Scientist: The target is a DNA-binding protein with this sequence: MNPIQKAIDAVGGRTVAASLLGISYVAVRKMAEKGALPRTDYTGETNYAHILAENSKGEVSEAWLLDKANPKHLAA

The starting nanobody, numbered sequentially along its chain, is: ELQLVESGGGLVQAGGSLTVSCAASGFPIRYYYMGWSRQAPGKERELVAYIDSDGNTRYEDTVKGRFTISRDNAKNTLYLQMNSLKPEDTAMYYCARLNRYTLEALYWGQGTQVTVSG

All structures and binding effects here are computed, not measured in experiments.

What does N99F do in the binder's CDR3?

Colleague: N99 hydrogen-bonds to the backbone of target T43 and rests against target G44. Phenylalanine is predicted to be very damaging, and the mutant has no reliable pose. The ring cannot make that hydrogen bond and is probably too bulky so close to the target's main chain.

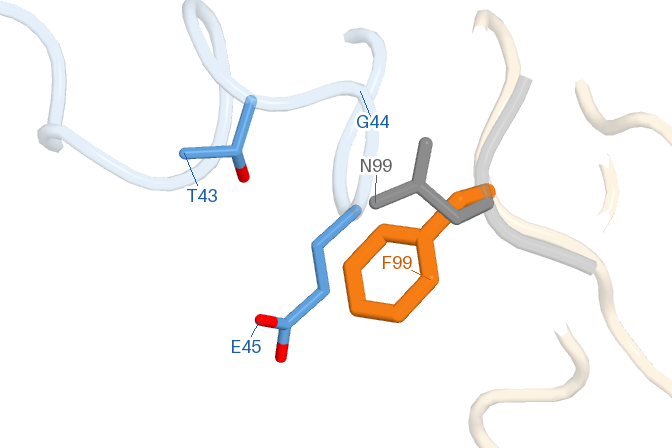
N99F is shown with target T43, G44 and E45, with the old side chain gray, the new one orange and target residues blue. Throughout, dashed lines are the polar contacts of just the one model drawn; the text counts only contacts that most of the models share.

Scientist: What about R100Y, next door?

Colleague: Binder R100 hydrogen-bonds to the target backbone at D41, G44 and T46, as well as to N47, and lies against G44 and N47. Computed binding goes down sharply. No dependable complex emerges, but I infer that a rigid tyrosine cannot reach backbone oxygens the way a long, flexible arginine can.

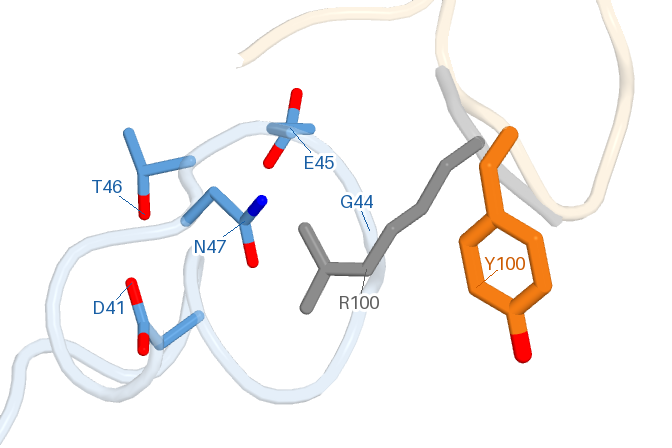
R100Y is overlaid on the earlier design's pose, near target D41, G44, T46 and N47.

Scientist: How do G26V and R30G fare together in CDR1?

Colleague: Binder G26 only grazes target G22, as binder R30 does target E54. The pair is predicted to impair binding and leaves the pose uncertain. Such faint contacts don't explain the loss. Moving a glycine could alter the loop's shape, but neither substitution can be singled out.

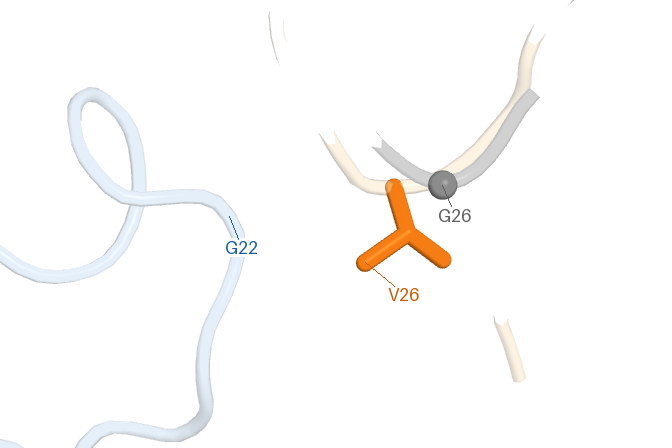
G26V is shown beside target G22.

Scientist: And A105P, in CDR3?

Colleague: Binder A105 has no lasting contact with the target. Proline is predicted to be tolerated, with little change either way. It makes no steady contact either, which probably explains the indifference. The starting design remains the running best.

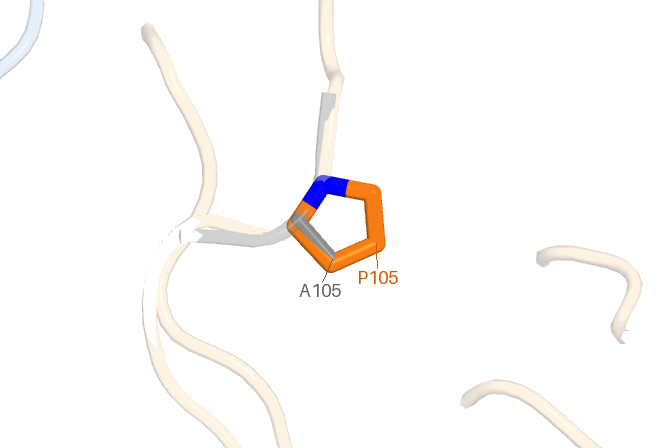
A105P is shown with no target residue near enough to draw.

Scientist: What happens when Y31F removes a hydroxyl from CDR1?

Colleague: Binder Y31 lies against H50 and I51 on a target helix and hydrogen-bonds to target N55, while its backbone bonds to target N47. The modelled interface deteriorates severely, leaving no trustworthy pose. Since the ring is retained, the hydroxyl and its bond to N55 appear to matter greatly.

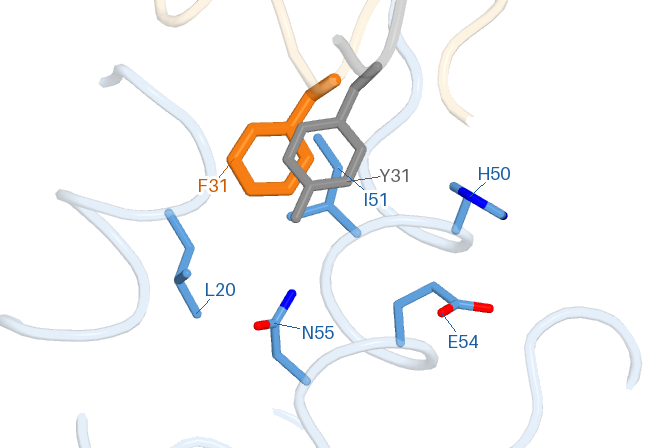
Y31F is shown among target L20, H50, I51, E54 and N55.

Scientist: Suppose the binder takes Y31L and Y32F together.

Colleague: Y31 holds the helix as before, and Y32 leans on T46 in the target's loop. This mutant is predicted to impair binding heavily, and it cannot be placed with confidence. Leucine lacks both ring and hydroxyl, which could be enough to account for the loss, so the effect of Y32F itself is unknown.

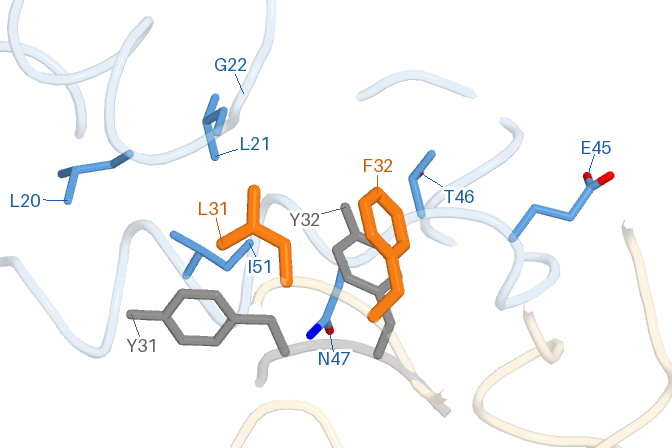
Y31L and Y32F are shown with target residues including L20, T46, N47 and I51.

Scientist: What does P28F do?

Colleague: P28, in the binder's CDR1, just brushes target L20. Computed binding goes up strongly, and this mutant becomes the running best. F28 now packs against L20. The likely reason is that the larger hydrophobic side chain spans the gap and covers a leucine that proline could scarcely reach.

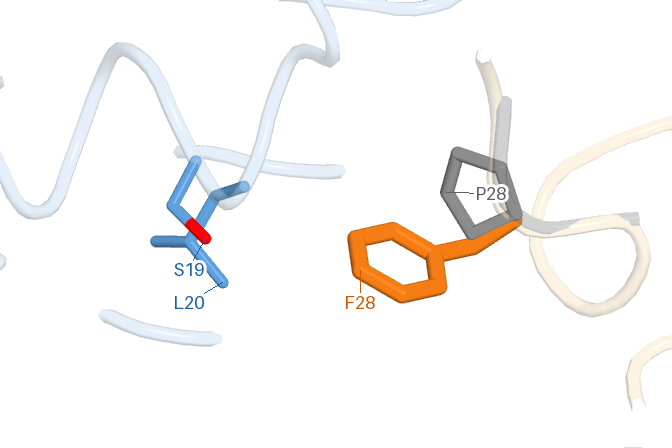
P28F is shown beside target S19 and L20.

Scientist: With F28 carried forward, how about Y101V and L103R in CDR3?

Colleague: Binder Y101 rests on target T43 and G44, whereas L103 has no stable partner. Computed binding stays about level, so neither substitution is kept. V101 still touches G44 but not T43, and R103 finds no steady contact. This suggests that position 101 doesn't require an aromatic ring.

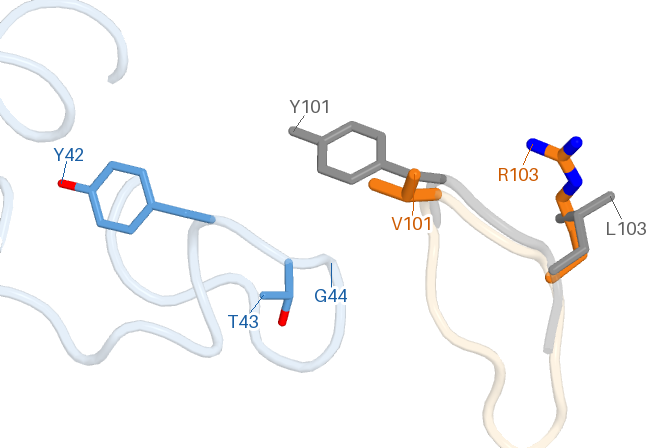
Y101V and L103R are shown with target Y42, T43 and G44.

Scientist: What if N99Y is combined with R100N?

Colleague: Between them, binder N99 and R100 hydrogen-bond to the target backbone at D41, T43, G44 and T46. The combination is predicted to be highly damaging, and no convincing pose results. Tyrosine may be too large at 99 and asparagine too short at 100, though their effects can't be separated. Polarity alone doesn't seem to suffice.

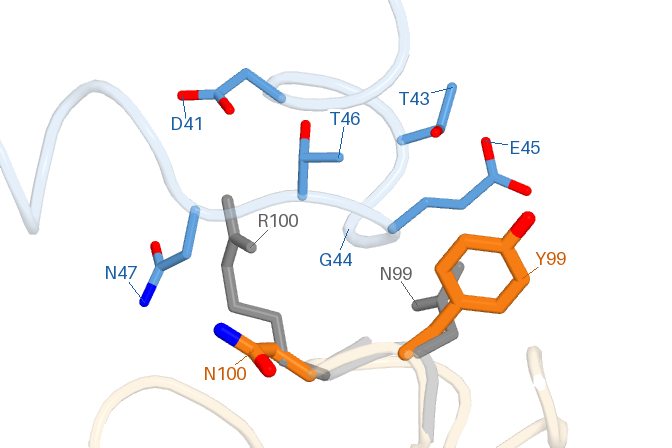
N99Y and R100N are overlaid on the earlier design's pose, near target D41, T43, G44 and T46.

Scientist: And R30K with Y31A?

Colleague: In the running best, binder R30 forms a salt bridge with target E54, and Y31 engages target N47, H50, I51 and N55. Computed binding goes down steeply, with no clear docking arrangement. Lysine keeps the positive charge while alanine removes most of the tyrosine, so I suspect Y31A, but this mutant doesn't isolate it.

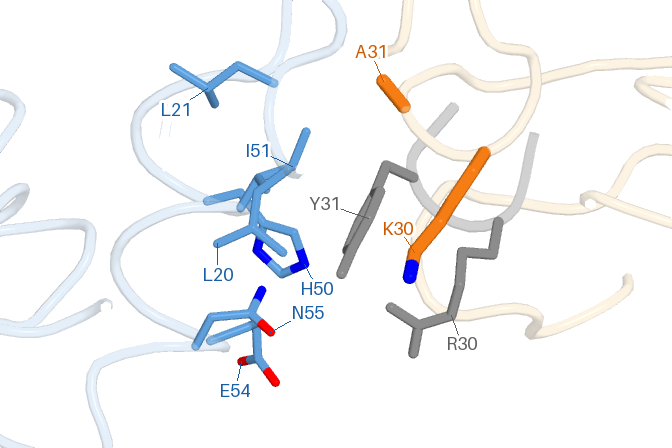
R30K and Y31A are shown with target residues including H50, I51, E54 and N55.

Scientist: How does F28N compare with the running best?

Colleague: Binder F28 covers target L20. With asparagine, the modelled interface deteriorates. N28 holds no steady contact, presumably because a short polar amide is a poor partner for leucine. That supports the hydrophobic reading of this position, and F28 stays.

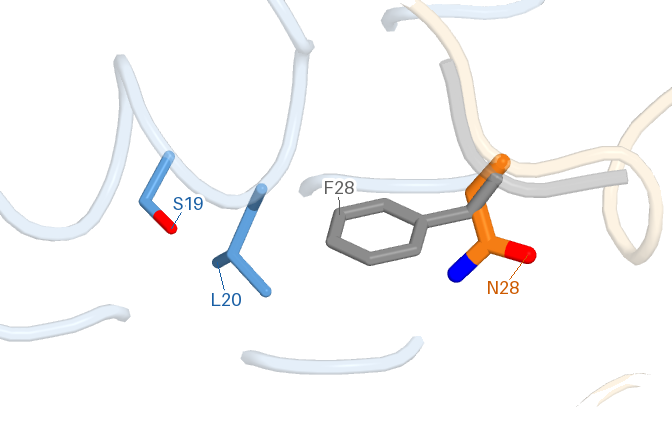
F28N is shown beside target S19 and L20.

Scientist: What comes of Y31W together with N99T?

Colleague: Binder Y31 sits on the target helix and bonds to N55, while binder N99 bonds to the backbone of target T43. These substitutions are predicted to impair binding greatly. W31 keeps the backbone bond to target N47 and packs against H50, I51 and E54, but the N55 bond is gone. T99 only skims target T43, G44 and E45.

The neighbours change too. Binder R30 loses its salt bridge with target E54, and binder R100 loses its bonds to the backbone of target D41 and T46 while gaining a salt bridge with target E62. One or both substitutions seem to disturb the wider fit, and the new bridge doesn't compensate.

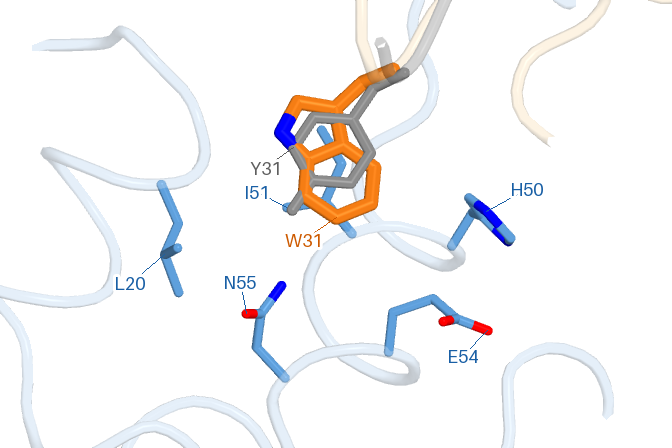
Y31W is shown among target L20, H50, I51, E54 and N55.

Scientist: What about pairing Y101R with A105P?

Colleague: Binder Y101 lies against target T43 and G44, and A105 has no regular contact. The pair is predicted to be advantageous, and both substitutions join F28 in the running best. R101 preserves the packing and adds a hydrogen bond to the backbone of target Y42, while P105 remains unengaged. Since A105P alone changed little in the starting design, arginine is the likelier contributor, although proline might help in this setting.

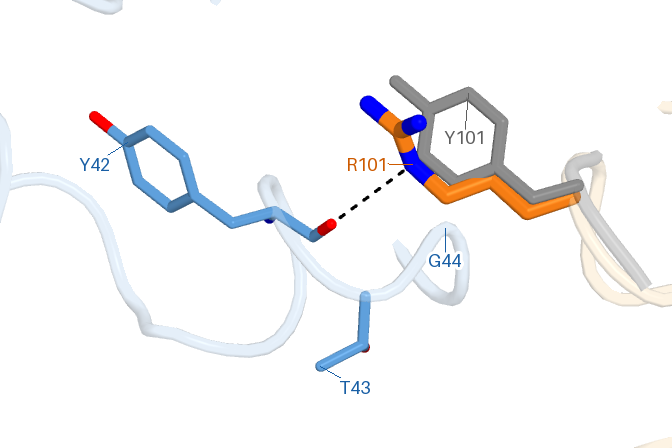
Y101R is shown with target Y42, T43 and G44.

Scientist: On that design, what does Y31R do?

Colleague: Binder Y31 now hydrogen-bonds to target E54 as well as N55, and still contacts N47, H50 and I51. Arginine is predicted to be severely damaging, and the pose is unresolved. It can donate hydrogen bonds, but it probably cannot reproduce a ring lying on the helix with a hydroxyl held at its tip.

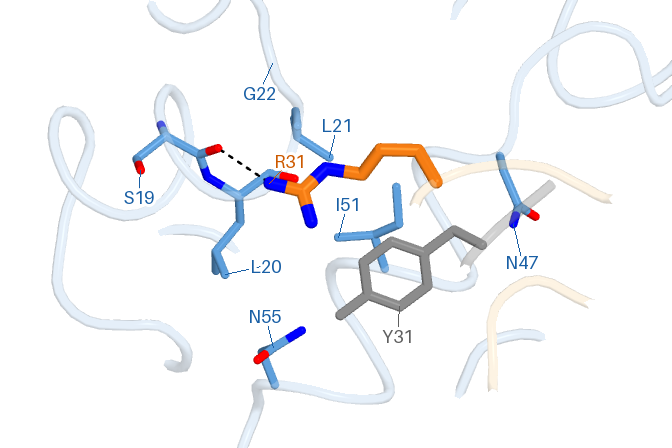
Y31R is shown with target residues including L20, N47, I51 and N55.

Scientist: And R101I?

Colleague: Binder R101 bonds to the backbone of target Y42 and rests on T43 and G44. Isoleucine is predicted to be tolerated, with no real gain or loss, so R101 stays. I101 keeps the packing without the hydrogen bond. That bond therefore looks dispensable, and the contacts don't fully explain the earlier gain.

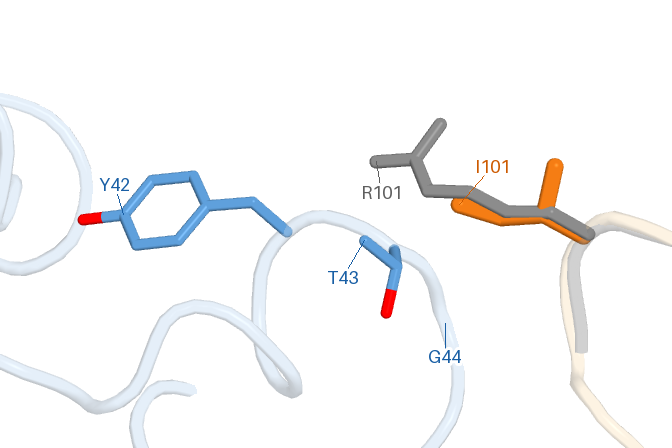
R101I is shown with target Y42, T43 and G44.

Scientist: How does the binder respond to Y32T plus R101Q?

Colleague: Y32 at this point packs against target T46 and N47, and R101 contacts target Y42, T43 and G44. The modelled interface deteriorates drastically, and no pose can be trusted. Because position 101 accepts quite different side chains, losing the ring at 32 is the more plausible cause, though that is unproven.

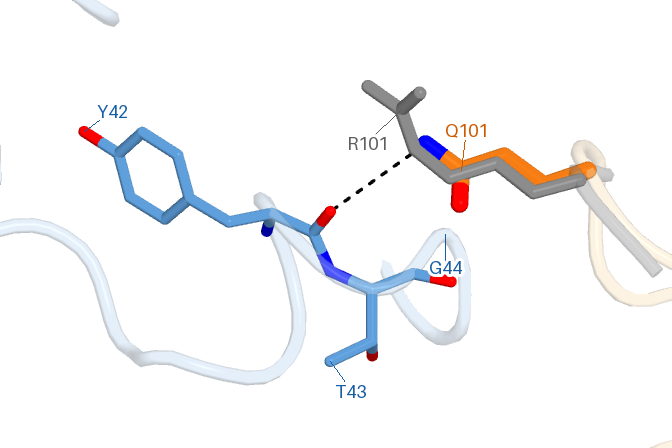
R101Q is shown with target Y42, T43 and G44.

Scientist: What about Y32N with N99H?

Colleague: Both binder residues meet the target's loop region, Y32 at T46 and N47, and N99 at G44 and the backbone of T43. Computed binding goes down a long way, again without a reliable pose. Asparagine may give up packing at 32 and histidine may crowd the backbone at 99. Either could be responsible.

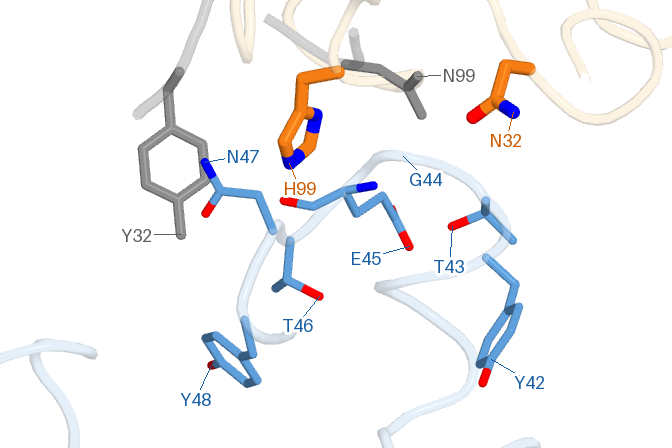
Y32N and N99H are shown with target Y42 through Y48.

Scientist: Which design is best overall?

Colleague: The one carrying P28F, Y101R and A105P. Its computed binding is far above that of the starting nanobody, and its interface is predicted with moderate confidence.

Its sequence is: ELQLVESGGGLVQAGGSLTVSCAASGFFIRYYYMGWSRQAPGKERELVAYIDSDGNTRYEDTVKGRFTISRDNAKNTLYLQMNSLKPEDTAMYYCARLNRRTLEPLYWGQGTQVTVSG

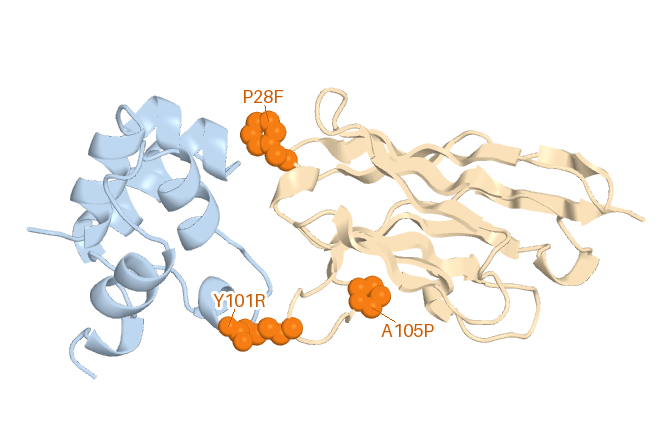
The whole final complex is shown with the target pale blue, the binder pale orange and side chains that differ from the start as orange spheres.

Scientist: So what does this target want from a binder?

Colleague: Against the target's helices, the predictions favor a large hydrophobic side chain at binder position 28, here phenylalanine, to cover target L20. They also favor tyrosine at 31, with its ring on target H50 and I51 and its hydroxyl near E54 and N55. Binder R30 pairs with target E54 and binder Y32 rests on target T46 and N47. Both seem worth keeping, although neither is changed alone in any mutant.

Along target D41 to N47, the predictions favor side chains that hydrogen-bond to the backbone, a compact asparagine at binder position 99 and a long arginine at 100. Binder R97 and L106 also contact target E45, but their importance is untested. Position 101 is more permissive, with arginine and isoleucine doing about equally well against target T43 and G44, and 105 accepts alanine or proline.

The predictions argue against a small polar residue at 28, aromatic rings at 99 or 100, and replacing Y31, even with something as similar as phenylalanine.